# A Nanobody on a Strand-and-Helix Face of DNA Topoisomerase IV

In the starting model, one tyrosine of the target is touched by two separate loops of the binder. Around it lie a greasy patch, a short helix and a loop rich in lysine, so a binder here must satisfy very different chemistries at once. The target is DNA topoisomerase IV, possibly only one domain of it, and the binder is a nanobody.

Target sequence: MKKIVLLIPILLLFTACYSPQRDCVQFKTGSFQFESYLNGELVTSTFVRNDSIEIDRFQGKTDTSSVRWINDCEYIVKNLNPKNMAEEKPLHIKILTTDRNSYTFEYGLVGQTKKQKGSVTKID

Starting nanobody sequence: QVKLQQSGGGLVQPGGSLRLSCAASESISGINVMGWYRQAPGNQRELVATIDSDGRTNYADSVKGRFTISRDNAKNTVYLQMNNLEPGDTAVYYCNLGWRTPPVGTLDYWGQGTQVTVSS

Both chains are numbered sequentially from the first residue shown. The structures and binding effects described here were all computed, not measured at the bench, and whether any of these designs truly binds is unknown.

## The site and the starting interface

The tyrosine is target Tyr107. Binder Ile31, in the first loop (CDR1), lay against it, as did Pro102 in the third loop (CDR3). CDR3 also spanned target strand residues such as Phe34, Leu38 and Asp56, and reached the helix at Ala86 and Glu87. The second loop (CDR2) faced the target loop from Gln112 to Lys115. Each trial below altered the baseline, meaning the best design so far.

## The second and third loops, from Gln112 to the helix

Trial 1 made the edit D54Q in CDR2. Asp54 hydrogen-bonded to the side chain and backbone of target Thr113 and rested against Gln112. The edit is computed to be unfavorable, so the baseline stayed as it was. The model found no reliable placement for Gln54. Glutamine is longer and lacks the acid's charge, so it may be a poor stand-in beside this lysine-rich loop.

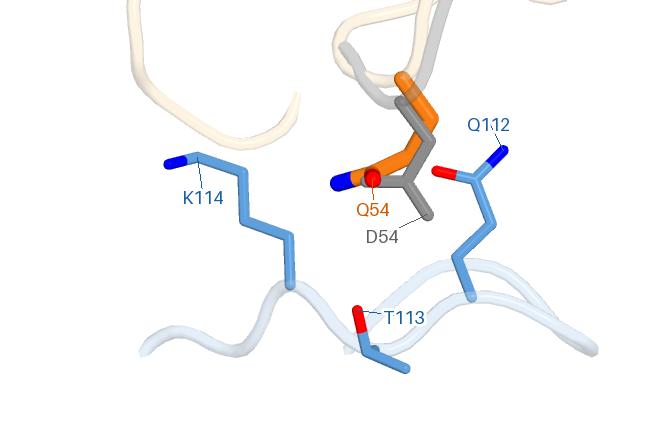
Close-up of D54Q with target residues Gln112, Thr113 and Lys114; the old side chain is gray, the new one orange and the target's residues blue. Here and below, any dashes link polar atoms that lie close in one sampled model; the text counts only contacts that most of the models share.

Trial 2 turned to CDR3 with R100W. The side chain of Arg100 hydrogen-bonded to the backbone of target Ala86 and Lys89, and also lay against Ala86 and Leu91. The predicted effect is negative, and the baseline was kept. Trp100 could not be placed with confidence; one likely reason is that tryptophan offers far less hydrogen bonding than arginine.

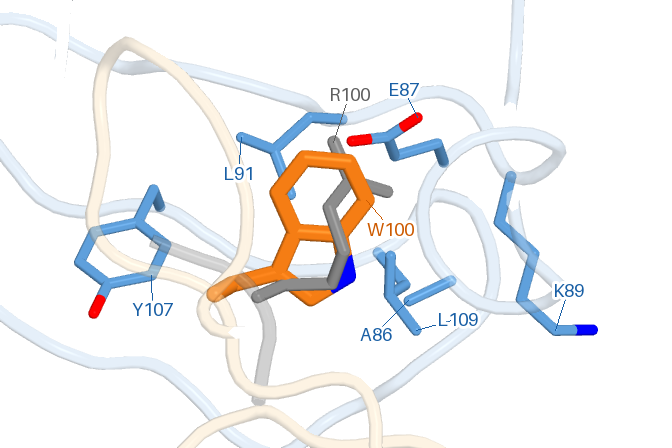
Close-up of R100W with target residues Ala86, Glu87, Lys89, Leu91, Tyr107 and Leu109.

In trial 3 the edit was G98M, also in CDR3, where Gly98 made only slight contact with target Ala86. This too is computed to be unfavorable and was not carried forward. Met98 had no dependable position in the model. Perhaps there is little room for a long side chain where glycine had none.

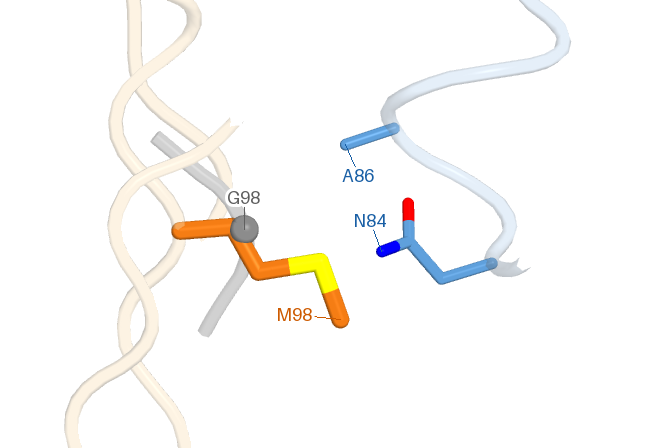
Close-up of G98M with target residues Asn84 and Ala86.

Trial 4 combined D52F + G105A. Asp52, in CDR2, hydrogen-bonded to target Gln112 and lay against it; Gly105, in CDR3, just grazed Asp63. For the pair, the predicted effect is negative, and the baseline did not change. Neither new residue was placed reliably. Phenylalanine cannot replace the acid's hydrogen bond, which may have contributed, but the trial cannot separate the two edits.

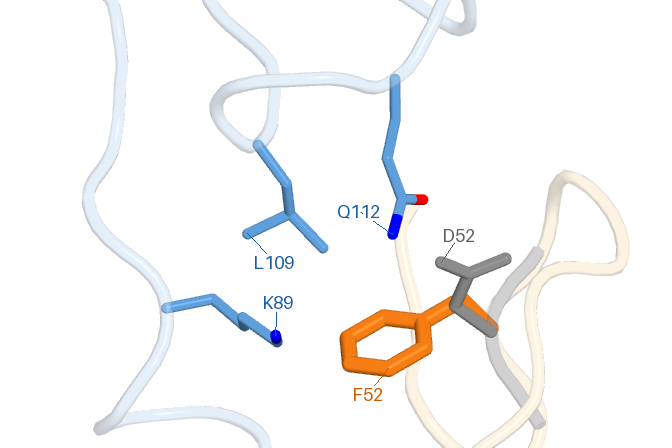
Close-up of D52F, from the trial that also carried G105A, with target residues Lys89, Leu109 and Gln112.

## The far end of the third loop and its proline

Trial 5 tested D108T. Asp108 hydrogen-bonded to target Asn84, beside the helix. The computed effect is neutral, and the edit was not adopted. Thr108 kept the bond to Asn84, while binder Thr101 gained contact with Phe58. Both side chains can hydrogen-bond, which probably explains the even result.

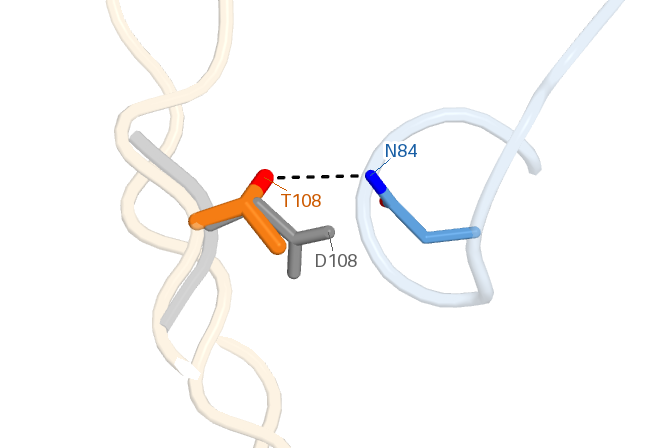
Close-up of D108T with target residue Asn84.

Trial 6 made the edit P103R. Pro103 lay against target Phe47, Glu54 and Asp56. Again the prediction shows essentially no change, and the baseline kept its proline. Arg103 formed salt bridges with Glu54 and Asp56 and touched Phe34 and Phe47, but its charge also sat close to target Arg49. Attraction and repulsion may have roughly cancelled. Elsewhere, Ile31 gained Gln116, Asn58 gained Met85, and Arg100 exchanged Ala86 for Leu109.

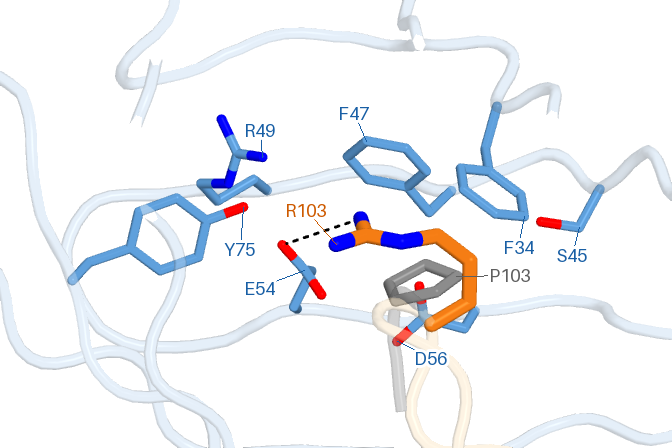
Close-up of P103R with target residues Phe34, Ser45, Phe47, Arg49, Glu54, Asp56 and Tyr75.

## The first loop, the helix edge and the lysines

Trial 7 paired I31P + T106S. Ile31 covered target Tyr107, Leu109, Lys114 and Lys115. Thr106, in CDR3, touched Ala86 and Glu87 and hydrogen-bonded to Glu87. Together the edits are computed to be favorable, and both entered the new baseline. Pro31 rested on Tyr107, Gly108 and Lys115. Ser106 hydrogen-bonded to Asn84 and Glu87, with a further bond from its backbone to Glu87. The added polar contacts may have helped, but the gain belongs to the pair, not to either edit alone.

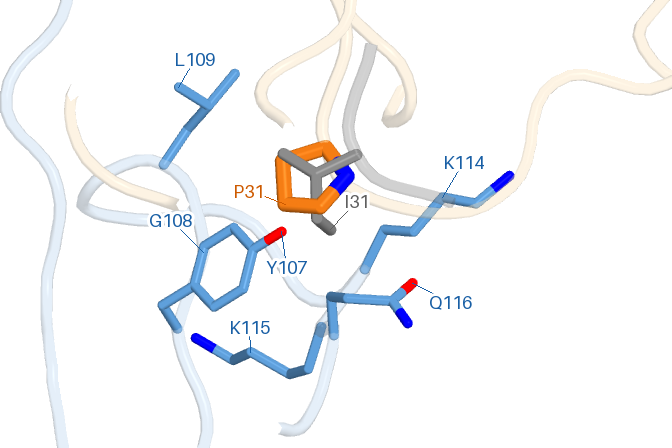
Close-up of I31P, from the trial that also carried T106S, with target residues Tyr107, Gly108, Leu109, Lys114, Lys115 and Gln116.

Trial 8 tried S53K in CDR2, where Ser53 had only light contact with target Lys114. The edit is computed to be strongly unfavorable, and Ser53 remained. No trustworthy position emerged for Lys53. Repulsion between two positive charges is a plausible cause.

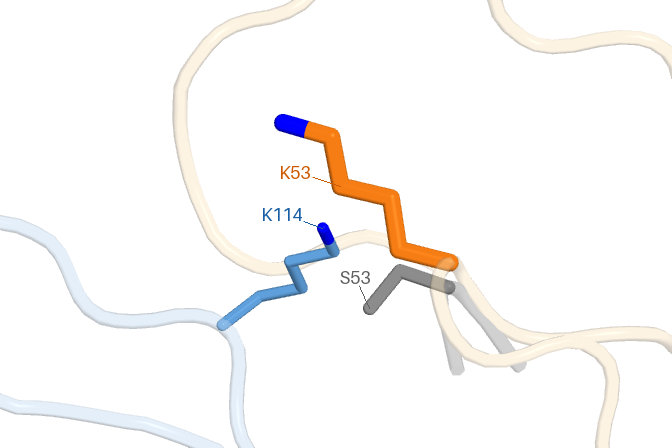
Close-up of S53K with target residue Lys114.

## The arginine, the helix and Lys89

Trial 9 brought R100Y + S106T, the second edit restoring the original threonine. In the baseline, Arg100 still hydrogen-bonded to the backbone of target Ala86 and Lys89; it also touched Glu87, Leu91 and Leu109, and its own backbone bonded to Tyr107. Ser106 held Asn84 and Glu87. The predicted effect is negative, and large, so neither edit was kept. Neither new side chain settled in the model. Tyrosine lacks arginine's charge and much of its hydrogen-bonding capacity, a likely handicap, though the two edits were not tested apart.

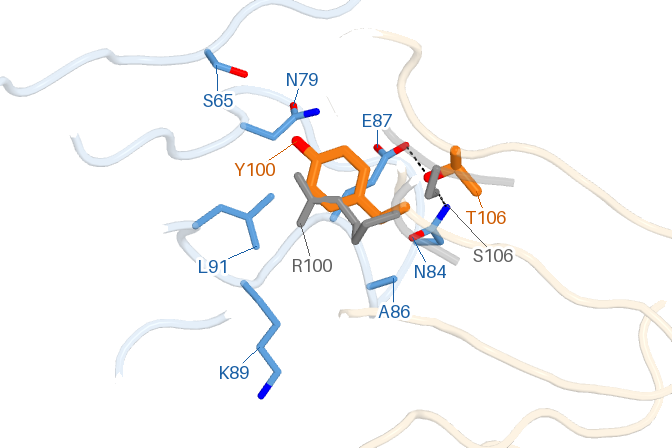
Close-up of R100Y + S106T with target residues Ser65, Asn79, Asn84, Ala86, Glu87, Lys89 and Leu91.

Trial 10 placed an acid in CDR1 with V33E. Val33 lay against target Ala86 and Lys89. The outcome is computed to be unfavorable, leaving the baseline intact. Glu33 did form a salt bridge with Lys89, and binder Glu26 touched Asn39. Possibly the new charge did not repay the loss of Val33's nonpolar contact.

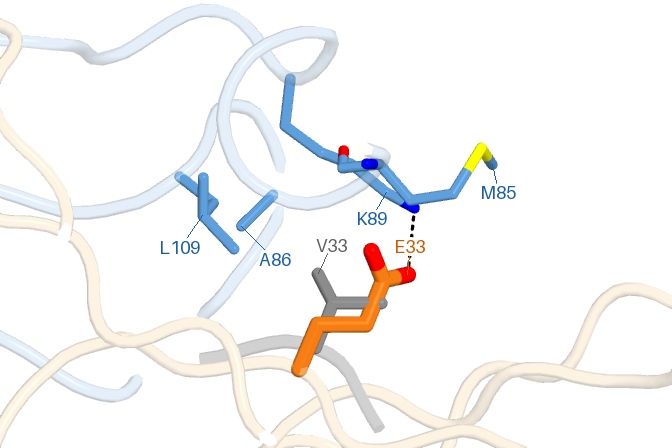
Close-up of V33E with target residues Met85, Ala86, Lys89 and Leu109.

Trial 11 was N58Y, in CDR2. Asn58 had no lasting contact with the target. By prediction the edit made no real difference, and it was not carried forward. Tyr58 found no lasting contact either, which fits the flat result. Nearby in the model, binder Val104 gained Asp63 and lost Val77.

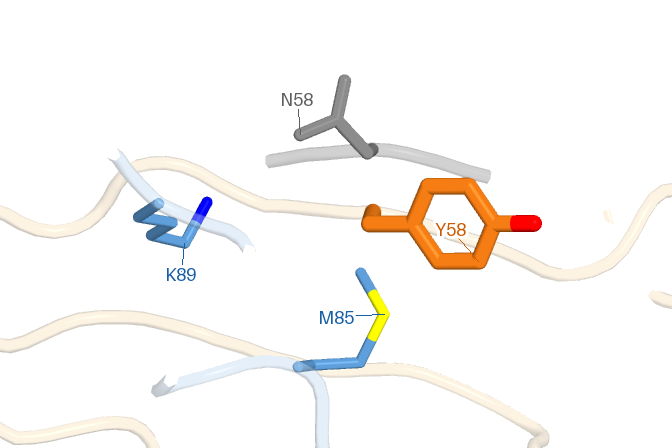
Close-up of N58Y with target residues Met85 and Lys89.

## The third loop over the strands

Trial 12 made the edit T101L. Thr101 lay against target Leu38. The predicted effect is positive, and Leu101 joined the baseline. It reached Phe34 and Val43 as well as Leu38, and Asp54 gained a hydrogen bond to the backbone of Lys114. A larger, fully nonpolar side chain probably suits this greasy patch better than threonine.

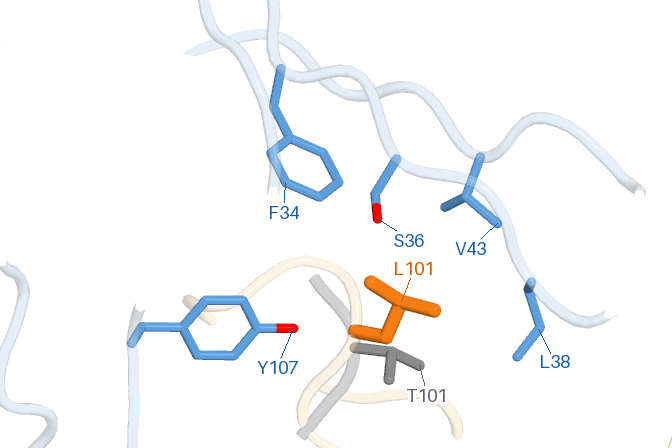
Close-up of T101L with target residues Phe34, Ser36, Leu38, Val43 and Tyr107.

Trial 13 went the other way in polarity, with V104S. Val104 rested on target Asp56 and Val77. This edit is also computed to be favorable and became part of the baseline. Ser104 hydrogen-bonded to Glu54 and Ser65, its backbone bonded to Asn79, and it still touched Asp56. A polar side chain likely fits these polar neighbors better than valine. Leu101 gained Gln116 and Pro102 gained Asp56, while hydrogen bonds from Ser29 to Gln116 and from Arg56 to the backbone of Gly111 were lost.

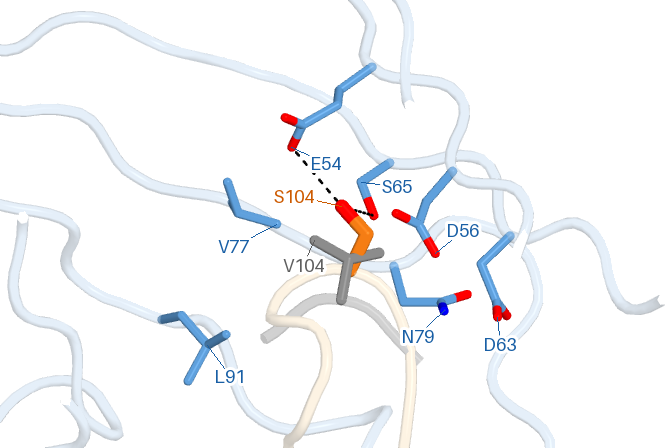
Close-up of V104S with target residues Glu54, Asp56, Asp63, Ser65, Val77, Asn79 and Leu91.

## The glycine, the arginine and the proline of the third loop

Trial 14 tested G105H. Gly105 had faint contact with target Asp63, Asn79 and Glu87. The edit is computed to be unfavorable, and glycine stayed. His105 hydrogen-bonded to Asp56 and lay against Phe58, so its own contacts do not explain the result. Losses elsewhere may matter, including the salt bridge between binder Asp52 and target Lys89.

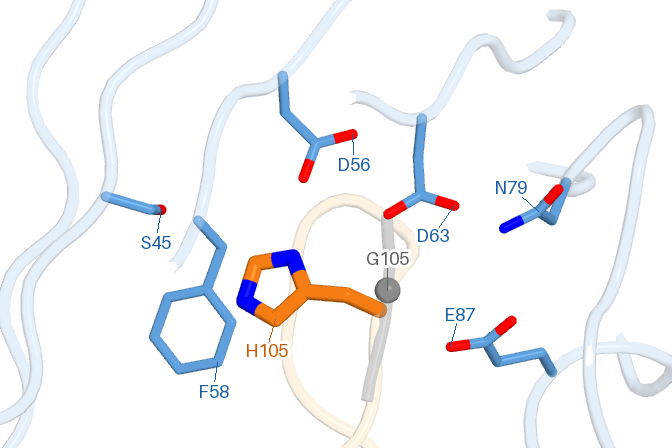
Close-up of G105H with target residues Ser45, Asp56, Phe58, Asp63, Asn79 and Glu87.

Trial 15 combined R100L + P103G. Arg100 had its hydrogen bonds to the backbone of target Ala86 and Lys89, while Pro103 now lay against Phe34, Phe105 and Tyr107. The predicted effect is negative, and the baseline stood. Leu100 kept nonpolar contacts and its backbone bond to Tyr107 but lost the side-chain hydrogen bonds; Gly103 kept only a backbone bond to Ser65. Both losses may count, and the trial cannot apportion them.

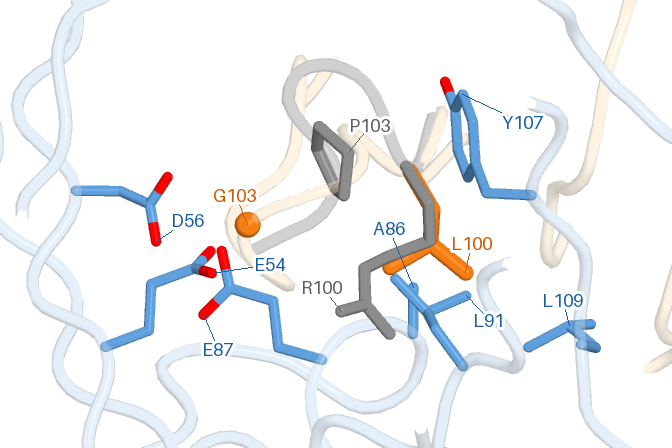
Close-up of R100L + P103G with target residues Glu54, Asp56, Ala86, Glu87, Leu91, Tyr107 and Leu109.

## The final complex

The best design overall is the baseline set in trial 13. It carries I31P + T106S + T101L + V104S, and its predicted binding is far better than that of the start.

Final nanobody sequence: QVKLQQSGGGLVQPGGSLRLSCAASESISGPNVMGWYRQAPGNQRELVATIDSDGRTNYADSVKGRFTISRDNAKNTVYLQMNNLEPGDTAVYYCNLGWRLPPSGSLDYWGQGTQVTVSS

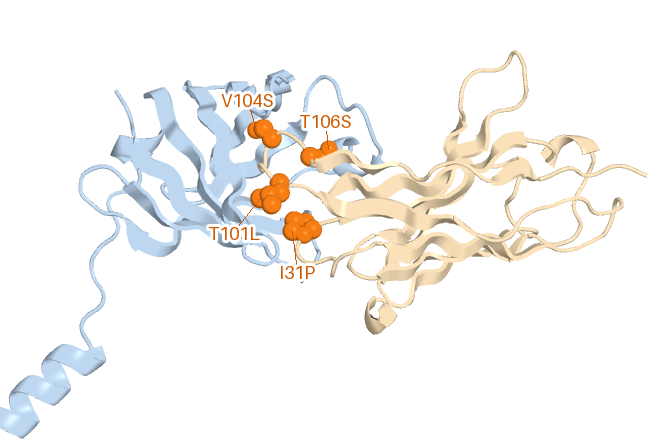
The whole final complex, with the target pale blue, the binder pale orange and the side chains that differ from the start shown as orange spheres.

## What this target wants from a binder

The predictions favor a CDR3 that changes character along its length. At position 100 they favor arginine, which hydrogen-bonds to the backbone of target Ala86 and Lys89: tryptophan alone did worse, and tyrosine and leucine did worse in pairs. Position 101 wants a nonpolar side chain for Phe34, Leu38 and Val43. Position 104 wants a small polar one near Glu54 and Ser65. Serine at 106 suits Asn84 and Glu87, and proline at 31 suits Tyr107, but both were supported only as a pair.

In CDR2, Asp54 is worth keeping for Thr113. Asp52 probably is too, though it was changed only alongside Gly105. Added positive charge at 53, near Lys114, is best avoided, as is an acid at 33, despite the salt bridge it can form. Methionine at 98 and histidine at 105 were both unfavorable, so glycine looks the safer choice at each. Proline at 103 tolerated arginine, while glycine there was tried only in a losing pair. Positions 58 and 108 accepted the one change each was given, with little predicted effect.